The target was a bacterial transcription activator effector binding domain-containing protein from the Terrabacteria group.

Target sequence: MEFEKYTKKSFVLLGMEGSVHGDPIIILKLWKYANLRHERIEQYIIRNEEGKIDGVWGAKSDFSYSFKPWENNHTEGIYLAGVECVEDAEPPRGWDKWIMPGYEYIKVECVEDDNLFNEMTFNEAMQYFDENSIEVIASVQEYTDLKTRKNYLLFPIKELKD

Starting nanobody, numbered sequentially along the chain: QVQLVETGGGSVQAGDSLTLSCAASERTSGVIIVGWYRQVPGKEREPVAALFRSDGSRNYADSVEGRFTISRDNAKNTMYLRMSSLKPEDTAVYYCAAFRYSFSPDDFAYWGQGTQVTVSS

Folding the sequences together gives this model.
């Protein structure tokens, strides 16, 4: 399991938002809707020099939108299936806008070995952080790199000052 | 590319058990959710069980909670759905599925060909 420090300033996501109360199947529904309707936000999406989307975000916040860790042993909170957009993006009907705080993260690749059905990366990372006195200060974010198809957990460890 | 093959379907009596298997042929695919869906003719596919790879959490449809169990065998690259206390209402074609996060419908989901489960009243 490889850990990489990753710093990202505050940024904007547009996405499909839903409350999760120990029932993560809702997350799949949010991604389904985002994939069916993404044309409504195409004009706002930040694209790389090749005109492609670098990645997509499974963003998490507590129910107060304060980005505190999810409650009930990380099973309850608000999820947004989304993509990074320009700062002044205006969400169309049915889309939600989140302004993500700037953080320093520990970026952990979700293990994709030779087999499809592998790994509980979150539990292993949290155990390592506990054993090494690393404090996760906000909700863990999910990131998928669309070029490599690798999945990551982003553990906020320090809030960036403006 | 991920290829999924379901096995273990068949005809049984109400109250019986069956175990479905889903074998995958893939290497790296970026899959983050795997699961089972079922479809009754004339209806849309409905979720039955899901396994989230990042934290291992599981979710079940209300209609199967307590009766069905999703599991995996990483050494065999195989996912299972153990179905107990089967009811005639569980009669359907069962599909295993794999999902990866994307902003393109054709890049989002991978489906097996399905296996029939028939439960006689």
């Amino acid at each position: 399991m490889e850990f990489e420090k990753y710093t990202k300033k505050s940024f904007v996501l547009l996405g499909m938002e839903g409350s999760v109360h120990g029932d993560p199947i809702i997350i799949l529904k949010l991604w389904k809707y985002a994939n069916l309707r993404h044309e409504r936000i195409e004009q706002y999406i930040i694209r790389n020099e090749e005109g492609k989307i670098d990645g997509v975000w499974g963003a998490k916040s507590d129910f107060s939108y304060s980005f505190k860790p999810w409650e009930n042993n990380h099973t309850e909170g608000i999820y947004l299936a989304g993509v990074e957009c320009v700062e002044d993006a205006e969400p169309p009907r049915g889309w939600d806008k989140w302004i993500m705080p700037g953080y320093e993260y520990i970026k952990v690749e979700c293990v994709e070995d030779d087999n499809l059905f592998n790994e509980m990366t979150f539990n292993e990372a949290m155990q390592y952080f506990d054993e090494n006195s690393i404090e996760v200060i906000a909700s863990v974010q999910e990131y998928t790199d669309l070029k490599t198809r690798k999945n990551y957990l982003l553990f906020p460890i320090k809030e960036l000052k403006d | 590319q991920v290829q999924l093959v379901e096995t273990g379907g068949g005809s049984v009596q109400a109250g019986d058990s069956l175990t479905l298997s889903c074998a995958a042929s893939e290497r790296t695919s970026g899959v983050i959710i795997v699961g089972w869906y079922r479809q009754v003719p004339g209806k849309e596919r409905e979720p039955v069980a899901a396994l989230f790879r990042s934290d291992g959490s599981r979710n079940y449809a209300d209609s199967v909670e307590g009766r069905f169990t999703i599991s995996r065998d990483n050494a065999k690259n195989t996912m299972y759905l153990r179905m107990s206390s089967l009811k005639p209402e569980d009669t359907a074609v069962y599909y295993c599925a794999a999902f990866r996060y994307s902003f393109s419908p054709d890049d989002f989901a991978y489906w097996g060909q399905g296996t029939q489960v028939t439960v006689s009243s």

All structures and binding outcomes were computational predictions, and none was measured experimentally.

## Variant 1: S54M, S102M, P105L

Replacing S54 in CDR2 and S102 and P105 in CDR3 lowered predicted affinity relative to the starting baseline. M54 kept its backbone hydrogen bonds and reached target C110, E142, N151 and L153. M102 still bonded to target N35, while L105 shifted from N35 to H38. However, binder R100 and Y101 lost interactions with target R149, and binder F103 lost target W31, suggesting that the larger side chains had unsettled CDR3.

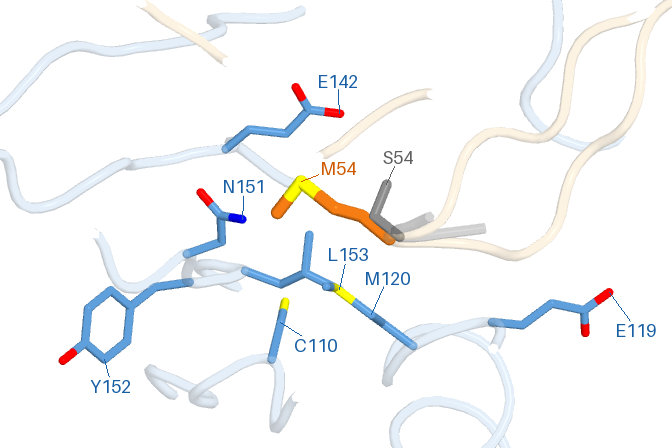
S54M near target C110, E142, N151 and L153, with the old side chain gray, the new one orange and target residues blue. Throughout, dashed lines are the polar contacts of just the one model drawn; the discussion ignores those that don't recur across predictions.

## Variant 2: N59F, Y101R

N59F in CDR2 with Y101R in CDR3 gave a predicted affinity gain, and both entered the baseline. F59 lay against target D23 and I25 but lost P24. Y101 had hydrogen-bonded to target Y79 and E142; R101 instead formed a salt bridge with E142 and bonded to T144 and N151, retaining contact with W31. Charge pairing may have helped, although neither replacement was isolated here.

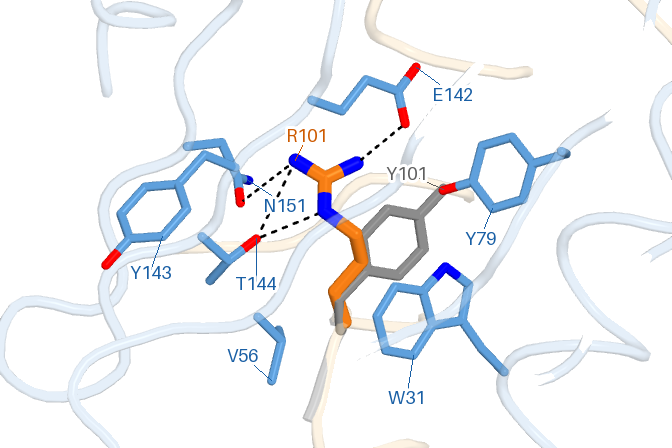
Y101R beside target W31, Y79, E142, T144 and N151.

## Variant 3: V34T, F59L, F108S

It appeared that V34T, F59L and F108S left predicted affinity far lower. No reliable complex was obtained, so the new contacts were unknown. In the baseline, V34 of CDR1 had met target L116 and F117, F59 had met D23 and I25, and F108 of CDR3 had covered L28, W31, K32 and N35. Weakening these separate, largely nonpolar patches together was a plausible cause.

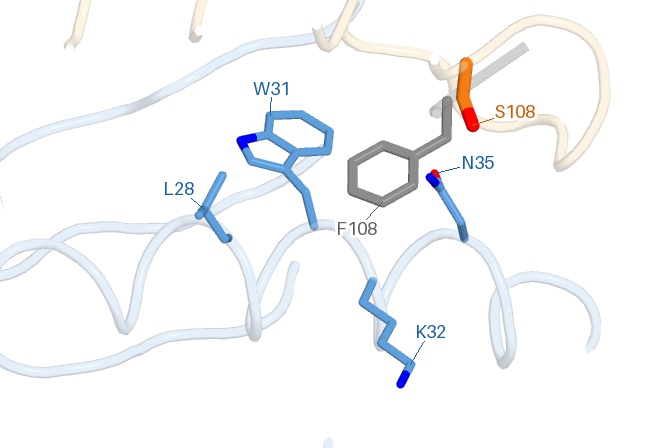
F108S with target L28, W31, K32 and N35.

## Variant 4: R53V, F103G

For R53V in CDR2 with F103G in CDR3, the predicted verdict was a greatly impaired binder. R53 had hydrogen-bonded to the target loop backbone at N115, L116, N118 and M120, whereas V53 made only a backbone bond to E119. F103 had filled a pocket lined by target W31, A34, H38, V56, V83 and W95, which glycine merely grazed. Emptying this hydrophobic pocket was probably costly, though the replacements were not separated.

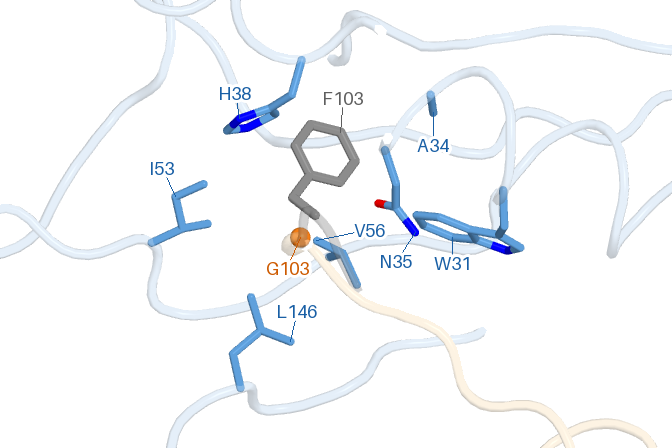
F103G among target W31, A34, N35, H38 and V56.

## Variant 5: S29N, R100S

The variant carrying S29N in CDR1 and R100S in CDR3 was predicted to bind far more loosely than the baseline. Position 29 remained only marginally in contact with the target. R100 had rested against target R149 despite their like charges, and serine made no persistent contact. Binder G30 and R53 also lost hydrogen bonds to target E112 and N118, respectively. The long arginine may have contributed more through packing than it cost in repulsion.

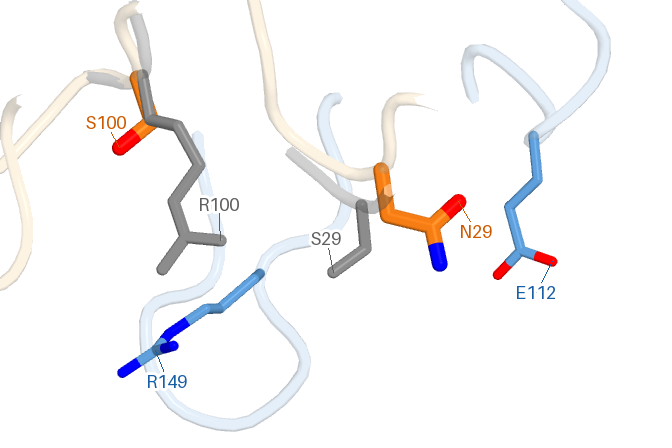
S29N and R100S with target E112 and R149.

## Variant 6: R53Y, D107G

Together, R53Y and D107G lowered predicted affinity. Y53 met target F117 and made a backbone bond to N118, in place of arginine's wider hydrogen bonding along that loop. In CDR3, glycine removed the salt bridge from D107 to target R149, which may have offset the nearby positive charge of binder R100. Either change could have accounted for the decline.

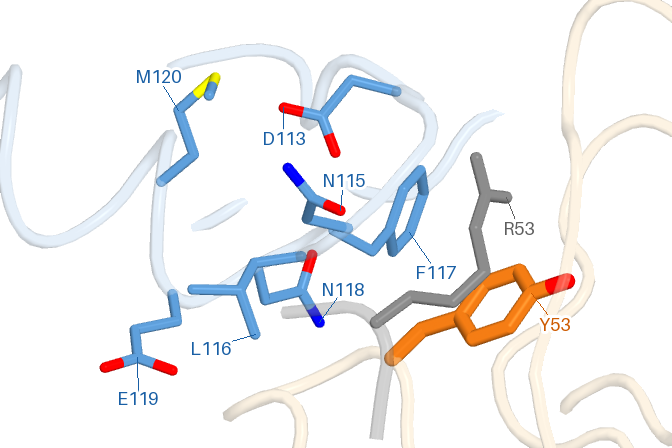
R53Y beside the target loop from N115 to M120.

## Variant 7: R53L, S102T

R53L with S102T produced a predicted gain in affinity and became the baseline. Leucine gave up arginine's hydrogen bonds and settled against target F117 and E119, while T102 preserved the backbone bond to target N35. Binder L51 also reached target E119, and binder S54 bonded to E142. Arginine was therefore dispensable at position 53, where a medium-sized aliphatic group may have suited the neighboring aromatic ring.

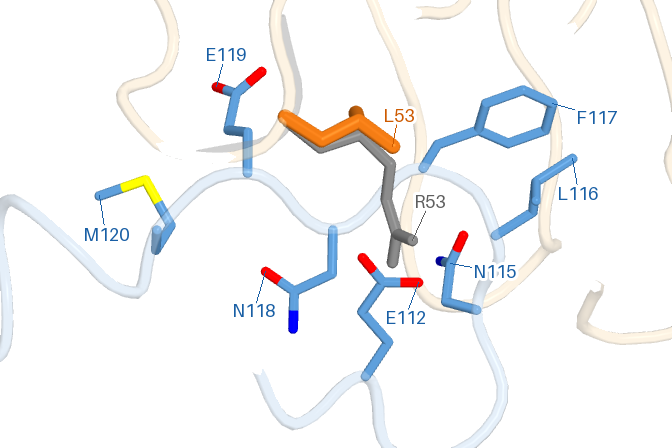
R53L near target L116, F117, N118 and E119.

## Variant 8: R27K

R27K in CDR1 seemed to leave predicted affinity where it was, and the baseline was retained. Arginine had no lasting target contact in the baseline. Lysine touched target D113 and D114 without forming a salt bridge, while binder S54 lost its bond to target E142. This peripheral position apparently accepted either basic residue.

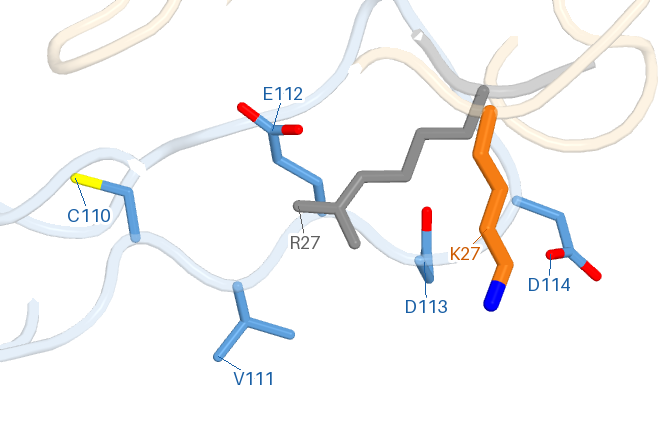
R27K near target E112, D113 and D114.

## Variant 9: F59N

The F59N reversion was assessed as an impaired binder in the prediction. Asparagine exchanged the ring's packing against target D23 and I25 for a hydrogen bond to D23. Binder A24, L51 and S54 also lost interactions with target F117, E119 and F122, respectively. In this background, the polar contact apparently did not compensate for the lost packing.

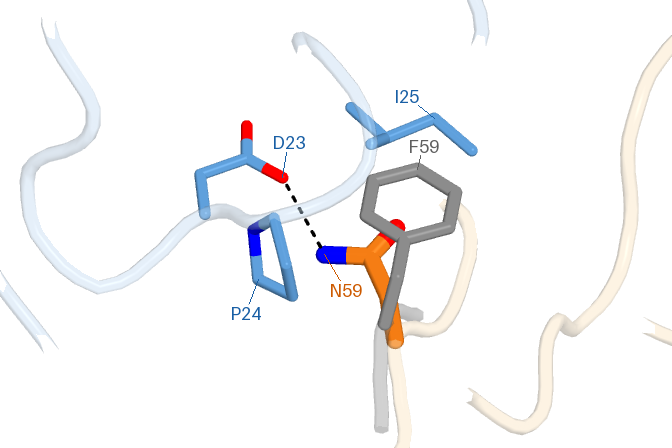
F59N with target D23, P24 and I25.

## Variant 10: S54I, D55S

With S54I and D55S in CDR2, predicted binding was on par with the baseline, which was kept. I54 traded hydrogen bonds with target F122 and E142 for packing against M120, E142 and L153. S55 lost the contact that D55 had made with target F122. The gains and losses may have roughly cancelled.

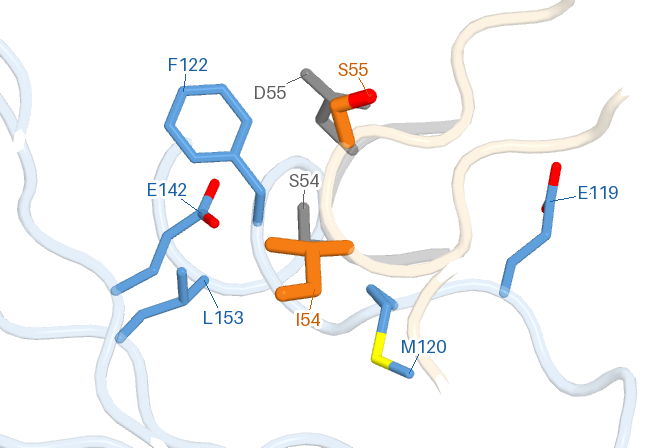
S54I and D55S near target M120, F122, E142 and L153.

## Variant 11: F108V

F108V alone sharply lowered predicted affinity. Phenylalanine had spanned target L28, W31, K32 and N35 along a helix, but valine reached only N35. Binder S104 and P105 also lost their interactions with that asparagine. Hydrophobicity alone thus seemed insufficient: the large ring probably both covered the helix and supported the rest of CDR3.

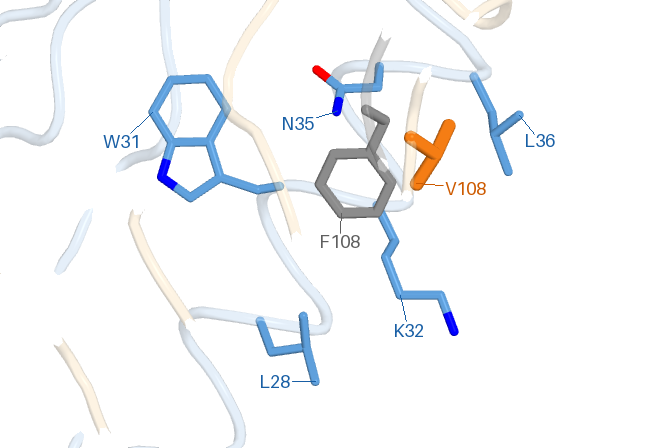
F108V beside target L28, W31, K32 and N35.

## Variant 12: R101Y

Restoring tyrosine through R101Y gave a predicted affinity gain and was carried forward. The salt bridge to target E142 and the bond to T144 disappeared, but Y101 hydrogen-bonded to E142 and lay against target I27 and W31. An aromatic ring with a polar tip appeared to suit this mixed surface better. In hindsight, the gain in variant 2 may have come from N59F.

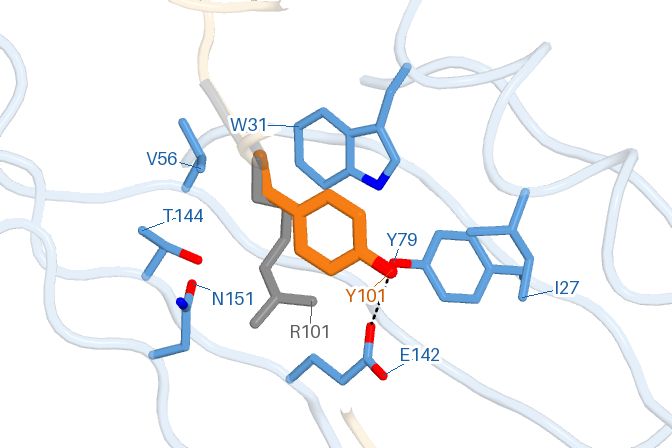
R101Y among target I27, W31, Y79, E142 and T144.

## Variant 13: Y101F, F103I

Y101F combined with F103I appeared to leave predicted affinity much lower. Lacking the hydroxyl, F101 no longer bonded to target E142; it also lost I27, although it kept W31 and gained a backbone bond to R149. I103 retained target A34, H38, V56 and V83 but lost W31, G82 and W95. Both the missing hydrogen bond and the underfilled pocket may have contributed.

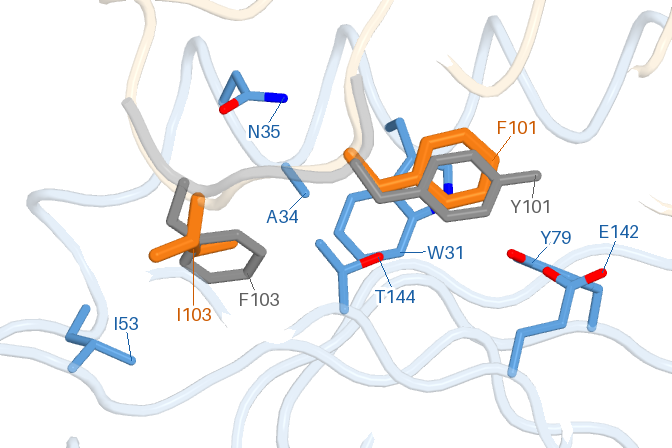
Y101F and F103I with target W31, A34, N35, Y79 and E142.

## Variant 14: L53Y, R100D

For L53Y with R100D, the predicted verdict was a severely impaired binder, and the complex could not be modelled reliably. L53 had contacted target F117 and M120, and R100 had lain against target R149. Aspartate might have been expected to complement R149, but no benefit emerged in this pairing. Tyrosine at 53 and loss of R100 had each appeared in an earlier unfavorable variant, so the cause remained unresolved.

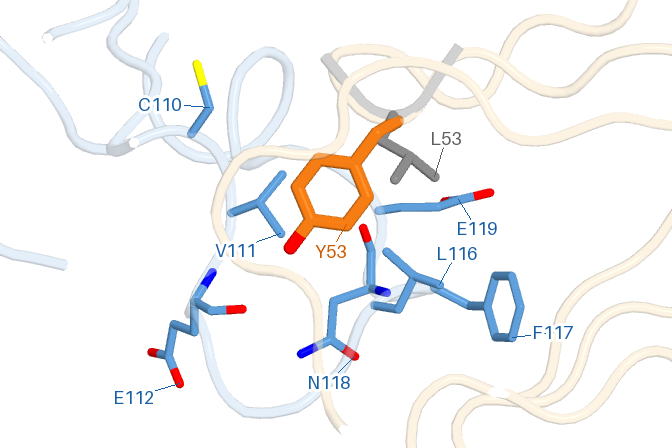
L53Y near target L116, F117 and E119, with the variant laid onto the earlier design's pose.

## Variant 15: F52M, F59N, T102S

The combination of F52M, F59N and T102S was predicted to bind more tightly and became the baseline. In CDR2, M52 only brushed target P24 and I27, where phenylalanine had packed, but binder I33 now reached both. N59 contacted target D23, P24 and I25 and bonded to the I25 backbone, while binder P47 also met I25. S102 kept the bond to target N35. Because F59N alone had been unfavorable, its effect probably depended on context, perhaps on flexible M52 allowing this helix end to seat differently.

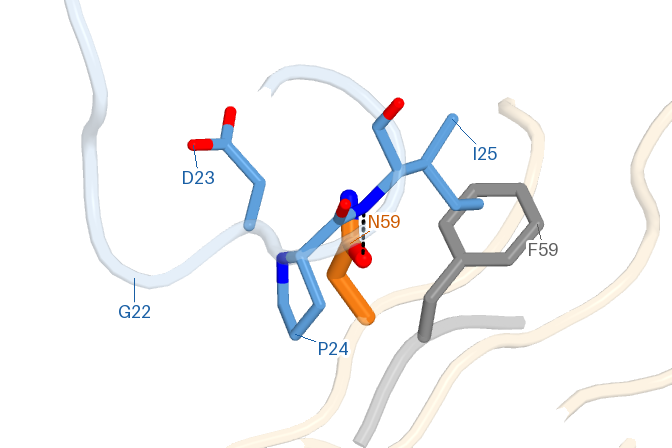
F59N with target G22, D23, P24 and I25.

## Final design and target preferences

Variant 15 was the best design overall: QVQLVETGGGSVQAGDSLTLSCAASERTSGVIIVGWYRQVPGKEREPVAALMLSDGSRNYADSVEGRFTISRDNAKNTMYLRMSSLKPEDTAVYYCAAFRYSFSPDDFAYWGQGTQVTVSS

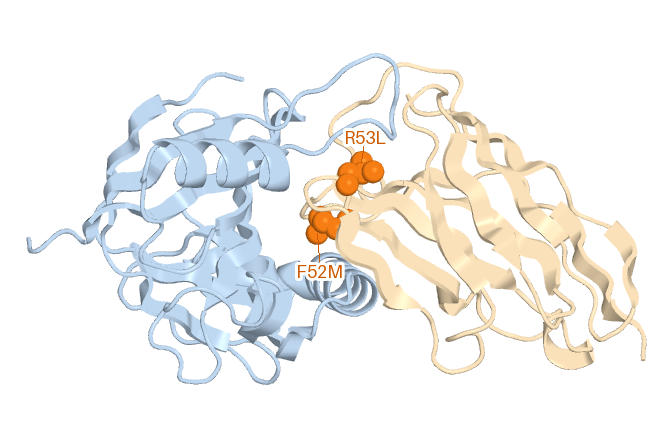
The final complex, with the target pale blue, the binder pale orange and side chains differing from the start shown as orange spheres.

After the reversions, only F52M and R53L distinguished this design from the start, yet it was predicted to bind far better, with a confidently modelled interface. Neither replacement was tested alone.

The predictions favored an aromatic CDR3 against the target helix bearing W31. Binder F108 covered the helix, F103 filled the adjoining pocket, and Y101 combined ring packing with hydrogen bonds to target Y79 and E142. Single replacements supported F108 and Y101, whereas the case for F103 came from combined changes. Retaining binder R100 and D107 beside target R149 was also favored, on similarly indirect evidence.

At the target loop around L116 and F117, the models favored nonpolar contacts from binder A24, V31, V34, L53 and M79, supplemented by hydrogen bonds from framework R72, N74 and N77. Near target P24 and I25, binder N59 did well alongside M52 and S102, while phenylalanine was preferred at 59 in an earlier background. Binder position 102 accepted serine or threonine, and positions 27, 54 and 55 showed some tolerance.

The predictions argued against shrinking F103 or F108, removing the Y101 hydroxyl, placing tyrosine at 53, or discarding R100 merely because it faced a like charge.